A tyrosine on one of the target's helices lies against both an arginine and a phenylalanine of the starting nanobody, in a site that mixes hydrophobic and charged side chains. The target is an ArsR/SmtB family metalloregulator, a transcription factor from Thermodesulfobacteriaceae. All structures and binding effects described here are predicted by computation, and none has been measured.

Target sequence: MDLIRLTKVLKALSDPTRLEIVALLSFRPHCVCELVNIIGFSQPTISRHLQVLTDAGITSFEKSKFFIIYKLSPKDEFTHKILDTLLEELKKQGLYDEIISKTTPNSQFLFQSLKTNTLKEGGSA

Starting nanobody (VHH): DVQLQESGGGLVQAGGSLRLSCAASGSISRFLVMGWWRQAPGKEREFVARIFSGGSTYLADSVKGRFTISIDSAENTLALQMNRLKPEDTAVYYCFAIGSDFYWGQGTQVTVSS

Structure prediction before any mutation:
Amino acid sequence: MDLIRLTKVLKALSDPTRLEIVALLSFRPHCVCELVNIIGFSQPTISRHLQVLTDAGITSFEKSKFFIIYKLSPKDEFTHKILDTLLEELKKQGLYDEIISKTTPNSQFLFQSLKTNTLKEGGSA
Amino acid sequence: DVQLQESGGGLVQAGGSLRLSCAASGSISRFLVMGWWRQAPGKEREFVARIFSGGSTYLADSVKGRFTISIDSAENTLALQMNRLKPEDTAVYYCFAIGSDFYWGQGTQVTVSS
């Protein structure tokens, strides 16, 4: 881990919109369309935030037919530890609950694309 | 890769209790978040409970005061203690975890008879 890499992770998290995205993705994966509706910025703006997070190794995405679904996916141990600290602090300050209130626990798109049979292991189905 | 396996489901009378467990391949300390979702017949999956690695919990309003989520370090498992069960708690219960990626179990059936 070099200083450029460390700085990239910290810069990616130094934005209120990106913190909101991280909190939402820690609750469940979301498509870009859901994040646009929840946060209220344009799709190009949300997509740019997501690219900053992905380039920093904080998020990843998967294409599911007509949707691009983003998920929290820390690339290394440092990123994992800083996300853990961040999420705990957001929860302690009441910010996590406030952010999560803006999304729904149910998503037809999510569960259709992220069933266990194909994402992380060879499925039997 | 990570595999999640739920256990502890079954048939129970209304007012009864069940304890669900979720085992992961490898140490659960590597996860940022673990939790439970459920899906009743003919309905969408709904959130039940989650626990952060630091111990903070978040539960759905429909289960607050009846369900408790915890990590059993000795058994390396996530647990869901379900008390005062109601017929509307009947569902397949799924374990989930967030670490290097988002992981999802195959589910365990809970049936609450009236």
């Amino acid at each position: 881990m070099d200083l450029i890499r460390l700085t990239k992770v910290l810069k990616a998290l130094s934005d209120p919109t990106r913190l909101e995205i991280v909190a939402l993705l820690s609750f469940r994966p979301h498509c870009v369309c859901e994040l646009v509706n929840i946060i209220g910025f344009s799709q190009p703006t949300i997509s740019r935030h997501l690219q900053v997070l992905t380039d920093a190794g904080i998020t990843s995405f998967e294409k599911s037919k007509f949707f691009i679904i983003y998920k929290l996916s820390p690339k290394d141990e440092f990123t994992h530890k800083i996300l853990d600290t961040l999420l705990e602090e957001l929860k302690k300050q009441g910010l996590y609950d406030e952010i999560i209130s803006k999304t729904t626990p149910n998503s037809q798109f999510l569960f259709q694309s992220l069933k266990t049979n194909t994402l992380k292991e060879g499925g039997s189905a | 890769d990570v595999q999640l396996q739920e256990s502890g489901g079954g048939l129970v009378q209304a007012g009864g209790s069940l304890r669900l467990s979720c085992a992961a391949s490898g140490s659960i300390s590597r996860f940022l978040v673990m939790g439970w979702w459920r899906q009743a017949p003919g309905k969408e999956r709904e959130f039940v409970a989650r626990i952060f690695s630091g111990g903070s919990t978040y539960l759905a309003d429909s289960v607050k005061g009846r369900f408790t989520i915890s990590i059993d370090s000795a058994e390396n498992t996530l647990a869901l203690q379900m008390n005062r069960l109601k017929p509307e708690d009947t569902a397949v219960y799924y374990c989930f975890a967030i670490g290097s990626d988002f992981y999802w179990g195959q589910g365990t059936q809970v049936t609450v008879s009236s």

Residues are numbered sequentially along each chain, without an antibody numbering scheme. Every mutation is made in the nanobody, on the best design so far, which at first is the starting sequence.

What does p.Ser53Pro do in CDR2? The serine forms a hydrogen bond with the target's Asp84. The variant underperforms in silico and is not reliably placed on the target. Proline has no hydrogen-bond donor to offer the carboxylate and also restricts the backbone, and either could explain the loss.

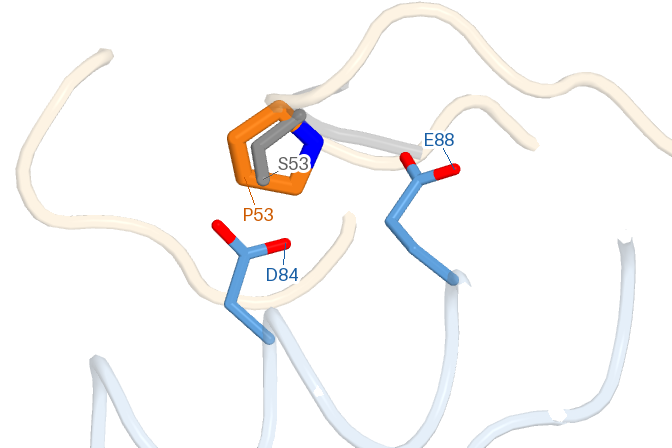
The site of p.Ser53Pro near target Asp84 and Glu88, with the old side chain in gray, the new one in orange and target residues in blue. In every panel, a dashed line is a polar contact in that particular model; the text counts only contacts that most of the models share.

How does p.Ser100Ile fare in CDR3? Ser100 uses its backbone to make a hydrogen bond with the target's Ser73. Predicted affinity falls, and the model settles on no dependable binding arrangement. A backbone bond needs no particular side chain, so the trouble may be isoleucine's branching close to the main chain.

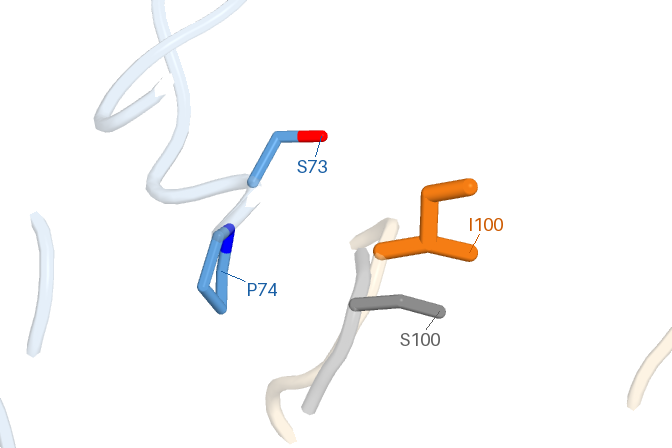
Close-up of p.Ser100Ile with target Ser73 and Pro74.

Is there room for p.Val33Tyr in CDR1? The valine only grazes the target's Ser26. This design ranks lower, and its position on the target is uncertain. A rigid aromatic ring may be too bulky here, though there are no trustworthy contacts to confirm that.

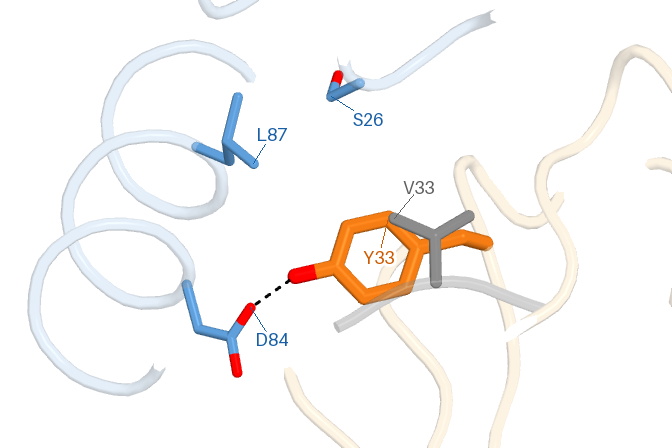
Position 33 in p.Val33Tyr, alongside target Ser26, Asp84 and Leu87.

What happens when p.Phe52Lys puts a charge in CDR2? The phenylalanine rests against the target's Leu87, Lys91 and Tyr96. The lysine variant underperforms in silico, with no convincing model of the complex. It probably gives up useful hydrophobic packing while bringing a positive charge close to the target's own Lys91.

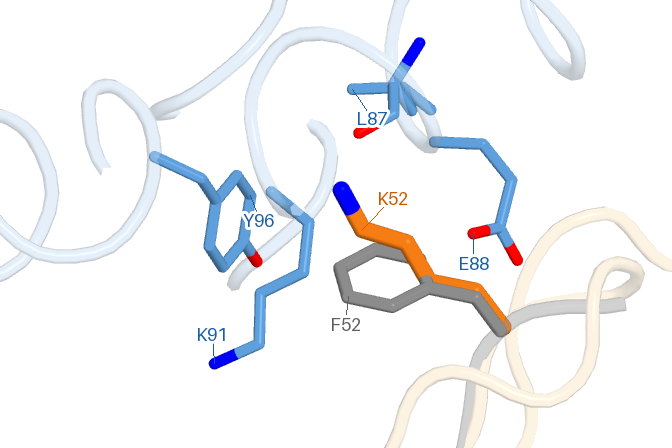
The p.Phe52Lys variant overlaid on the earlier design's pose, with target Leu87, Glu88, Lys91 and Tyr96.

Can leucine stand in for a CDR2 arginine, as in p.Arg50Leu? Arg50 lies against the target's Phe27 and Tyr96, and makes hydrogen bonds to Tyr96 and the backbone of Ser26. Predicted affinity drops, and the docking becomes unreliable. Leucine could suit aromatic neighbours, but it lacks the reach and the donors that these bonds presumably require.

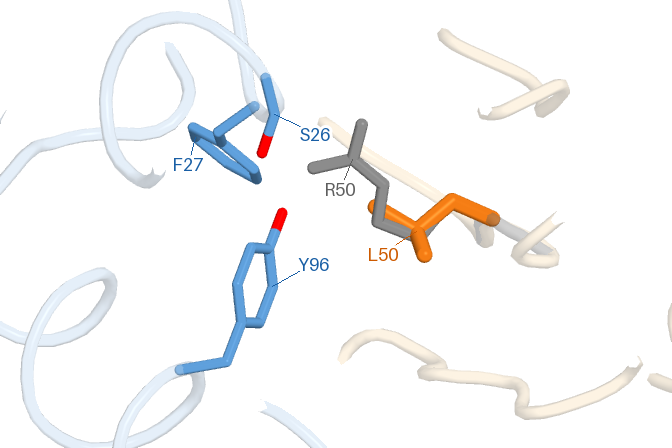
Target Ser26, Phe27 and Tyr96 around p.Arg50Leu, with the variant superposed on the earlier design's pose.

What comes of p.Ser56Tyr, further along CDR2? This serine is hydrogen-bonded to the target's Glu88. The mutation ranks lower and yields no well-defined complex. Tyrosine keeps a hydroxyl but holds it much further from the backbone, where it may miss the glutamate or crowd the helix.

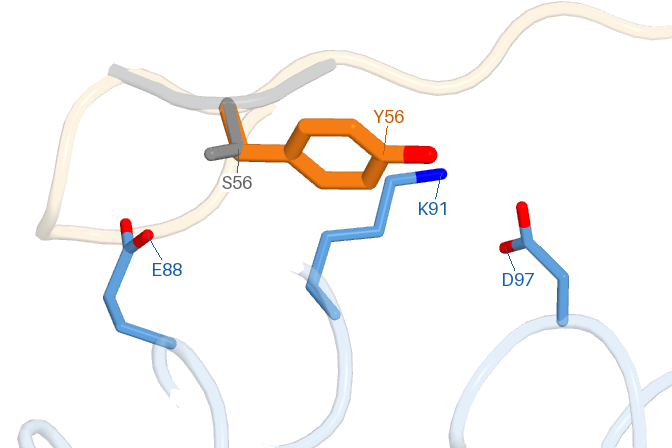
The p.Ser56Tyr variant set on the earlier design's pose, near target Glu88, Lys91 and Asp97.

Does the modest exchange p.Leu32Met matter in CDR1? Leu32 sits against the target's Pro74, His80, Leu83 and Asp84. The variant outperforms the starting design in silico and becomes the best design so far.

Methionine keeps those neighbours and adds a hydrogen bond from its backbone to His80. In the nanobody framework, Phe47 gains a backbone-to-backbone bond with target Pro105, while Glu46 loses its backbone bond to target Asn106. A flexible, unbranched side chain may settle more easily into this mostly hydrophobic patch.

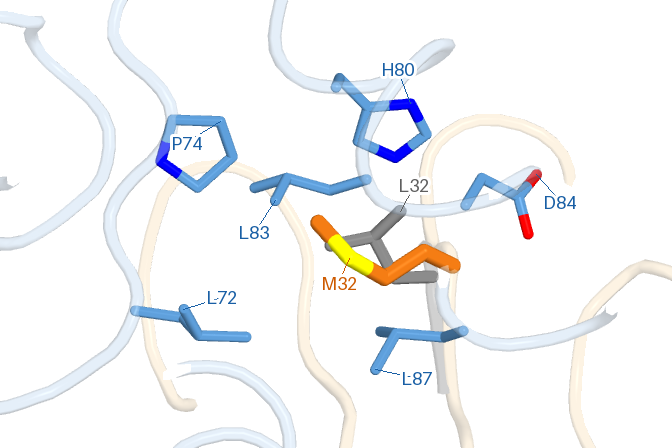
Close-up of p.Leu32Met among target Leu72, Pro74, His80, Leu83, Asp84 and Leu87.

With Met32 in place, what does p.Ser100Phe bring? The serine still offers its backbone bond to the target's Ser73. Predicted affinity rises, and this round's mutation is carried forward.

Phe100 retains the bond and lays its ring against target Pro74, Asp76, Glu77 and His80. Nanobody Phe102 now touches target Lys71, although Met32 loses its backbone bond to His80. Since isoleucine underperformed here, hydrophobicity alone seems insufficient. A flat ring probably covers surface that the shorter, branched side chain cannot.

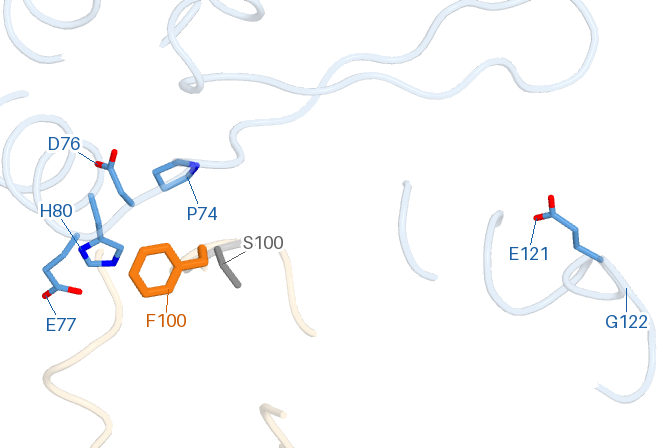
The site of p.Ser100Phe, with target Pro74, Asp76, Glu77 and His80.

How does the design respond to p.Asp101Asn in CDR3? The aspartate forms a salt bridge with the target's Lys71. Predicted affinity falls sharply, and no credible binding mode emerges. Asparagine is nearly the same size but neutral, which points to the negative charge as the important feature.

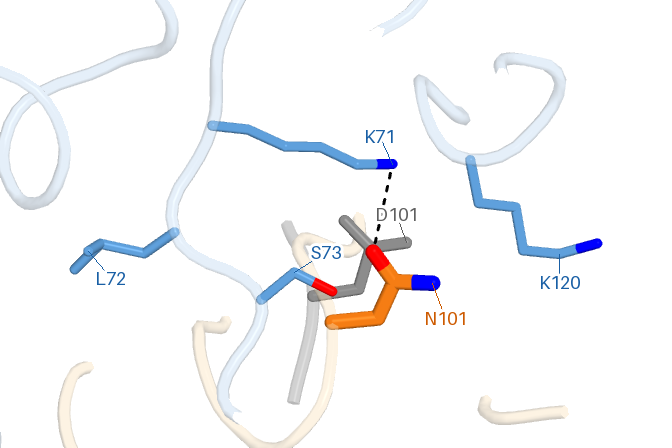
Close-up of p.Asp101Asn with target Lys71, Leu72, Ser73 and Lys120.

What if p.Met32Leu restores the original CDR1 residue, now alongside Phe100? Met32 currently contacts the target's Pro74, His80, Leu83, Asp84 and Leu87. The reversal ranks far lower and leaves the nanobody's placement in doubt. Methionine is therefore preferred in both backgrounds. It shares Pro74 and His80 as neighbours with Phe100, so its flexibility may help the two side chains fit together.

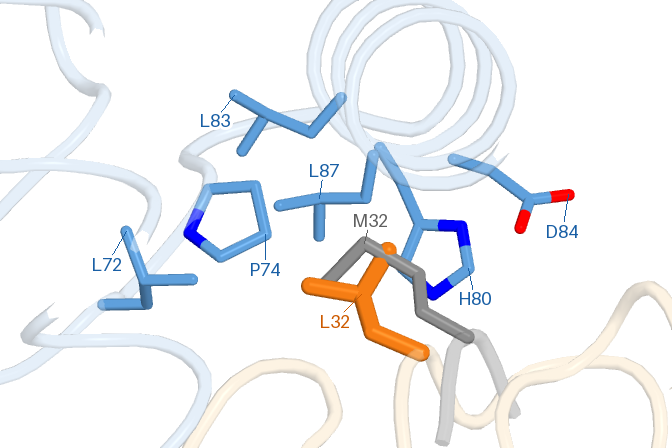
Target Leu72, Pro74, His80, Leu83, Asp84 and Leu87 surround p.Met32Leu.

What is the effect of p.Phe102Asp in CDR3? The ring leans on the target's Arg28, Pro29 and Lys71. The variant underperforms by a wide margin in silico, and the complex cannot be modelled with confidence. An acid might seem a natural partner for arginine and lysine, but the ring's packing against their long side chains and the proline appears to be worth more.

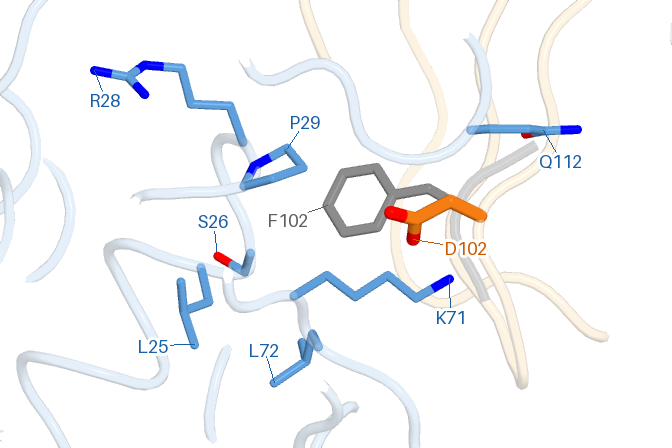
The p.Phe102Asp variant overlaid on the earlier design's pose, with target residues including Arg28, Pro29 and Lys71.

Can CDR3 take a side chain at p.Gly99Asn? The glycine makes only glancing contact with the target's Pro74 and His80. This design ranks much lower, with no dependable docked structure. Such light contacts do not explain the loss, but the loop may need a backbone shape or a tight clearance that glycine allows.

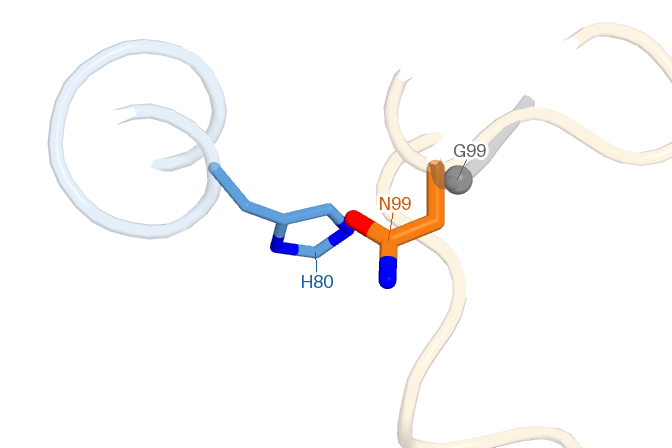
Position 99 in p.Gly99Asn beside target His80, with the variant superposed on the earlier design's pose.

How does p.Ser53Asp compare with the serine in CDR2? Ser53 still has its hydrogen bond to the target's Asp84. Predicted affinity drops steeply, and the binding geometry is left unresolved. The two carboxylates would be expected to repel each other. Taken with the proline result, this suggests a need for a small, neutral hydrogen-bond donor.

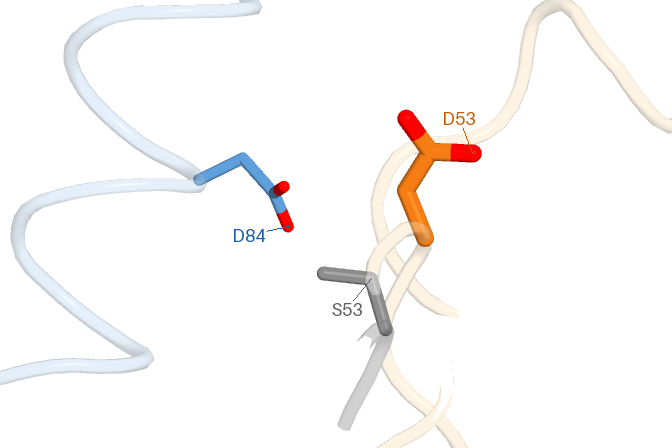
Close-up of p.Ser53Asp and target Asp84.

What does a larger ring do in p.Phe102Trp? The CDR3 phenylalanine lies against the target's Arg28, Pro29 and Lys71. The variant ranks far higher and takes over as the best design so far.

Tryptophan keeps those contacts, extends to target Ser26 and Phe27, and makes a hydrogen bond to the backbone of target Leu72. Nanobody Phe100 gives up its backbone bond to target Ser73. The broader indole ring probably fills this surface more completely, and its NH offers a donor that phenylalanine lacks.

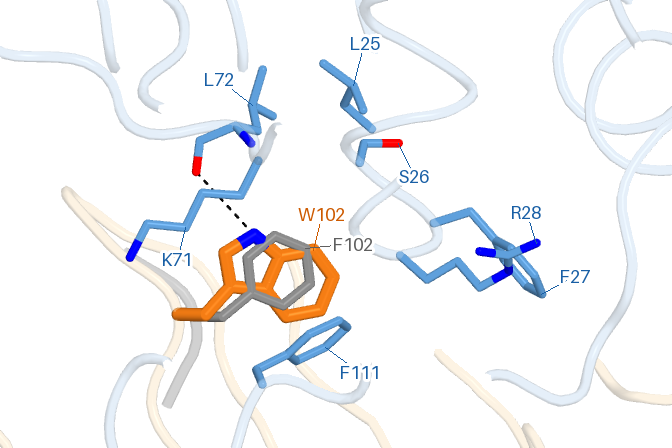
The site of p.Phe102Trp, with target residues including Ser26, Phe27, Arg28, Lys71 and Leu72.

Where does p.Trp102Pro lead? The tryptophan spans the target's Ser26 to Pro29 and Lys71, and bonds to the Leu72 backbone. The proline design underperforms heavily in silico and has no reliable placement. Proline can supply neither the broad surface nor the donor, and it may also distort CDR3.

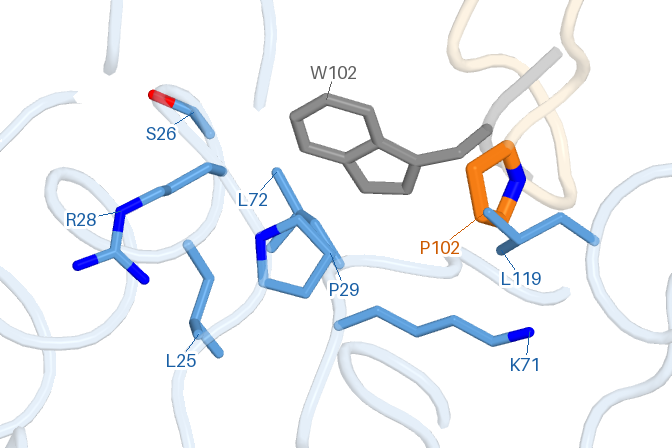
Close-up of p.Trp102Pro with target residues including Ser26, Arg28, Pro29, Lys71 and Leu72.

How does the polar substitution p.Val33Gln play out in CDR1? In the current design, the valine just brushes the target's Leu87. Predicted affinity rises, so glutamine joins Met32, Phe100 and Trp102.

Gln33 makes only faint contact with target Ser26, Leu87 and Tyr96, while framework Trp37 gains packing against target Phe27. These contacts do not clearly explain the gain. A slender, flexible side chain may fit where tyrosine's ring did not, although tyrosine was tried in an earlier background.

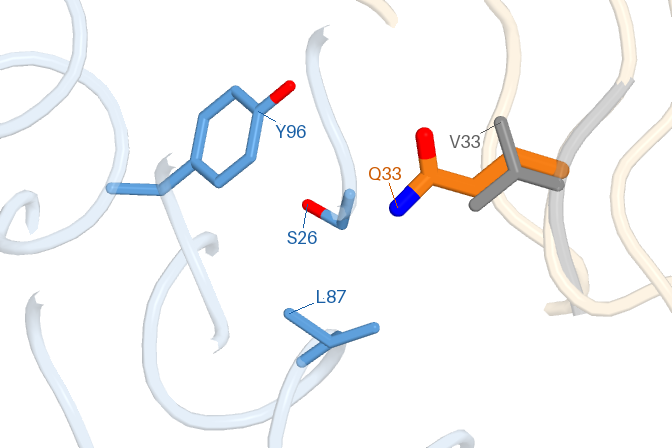
Target Ser26, Leu87 and Tyr96 around p.Val33Gln.

Can an aliphatic side chain serve in CDR3, as in p.Trp102Ile? Trp102 covers the target's Ser26, Phe27, Arg28, Pro29 and Lys71, though its bond to Leu72 is absent from the current model. The variant ranks lower and is not kept.

Of those target neighbours, isoleucine retains only Pro29. Nanobody Phe100 regains its backbone bond to target Ser73, and framework Glu44 loses contact with target Ser107. Across the variants at position 102, broad aromatic coverage seems the best explanation for the ranking.

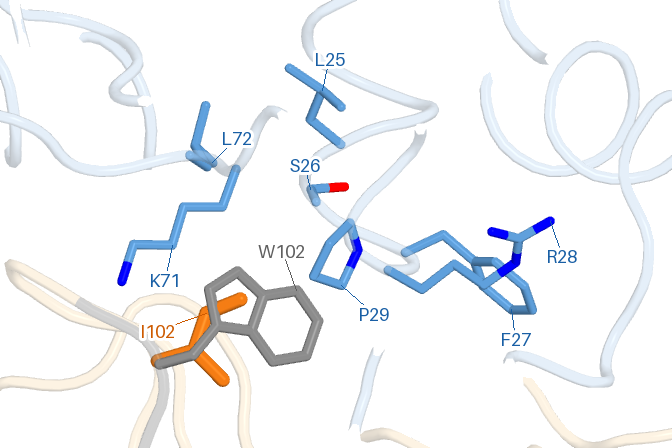
Close-up of p.Trp102Ile with target Leu25, Ser26, Phe27, Arg28, Pro29, Lys71 and Leu72.

The best design overall carries p.Leu32Met/p.Val33Gln/p.Ser100Phe/p.Phe102Trp. It ranks far higher than the starting nanobody, and its interface is predicted with confidence.

Final sequence: DVQLQESGGGLVQAGGSLRLSCAASGSISRFMQMGWWRQAPGKEREFVARIFSGGSTYLADSVKGRFTISIDSAENTLALQMNRLKPEDTAVYYCFAIGFDWYWGQGTQVTVSS

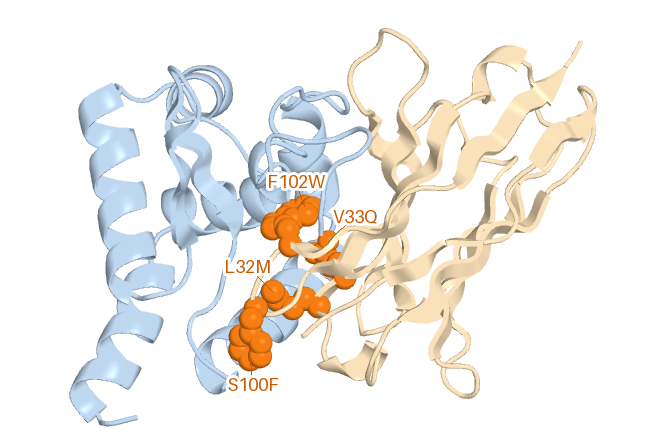
The whole final complex, with the target in pale blue, the nanobody in pale orange and the side chains that differ from the start as orange spheres.

For this target, the predictions favor aromatic rings on either side of an acid in CDR3. Phenylalanine at 100 covers target Pro74, Asp76, Glu77 and His80, aspartate at 101 pairs with target Lys71, and tryptophan at 102 spreads across target Ser26 to Pro29. Position 99 does better as glycine than as asparagine. In CDR1, flexible side chains are favored: methionine at 32, against target His80 and Leu83, and glutamine at 33.

In CDR2, the predictions favor keeping Arg50 for its hydrogen bonds to target Tyr96 and the Ser26 and Phe27 backbone, Phe52 for packing on target Leu87, Lys91 and Tyr96, and Ser53 as a partner for target Asp84. Serine is also preferred to tyrosine at 56. Framework residues Trp37, Arg45, Phe47 and Trp104 meet the target stretch from Pro105 to Leu114, but their importance is untested.

The changes to avoid, by these predictions, are like charges facing target Asp84 or Lys91, loss of the charge at 101, proline at 53 or 102, tyrosine at 33, and branched aliphatic side chains at 32, 50, 100 or 102.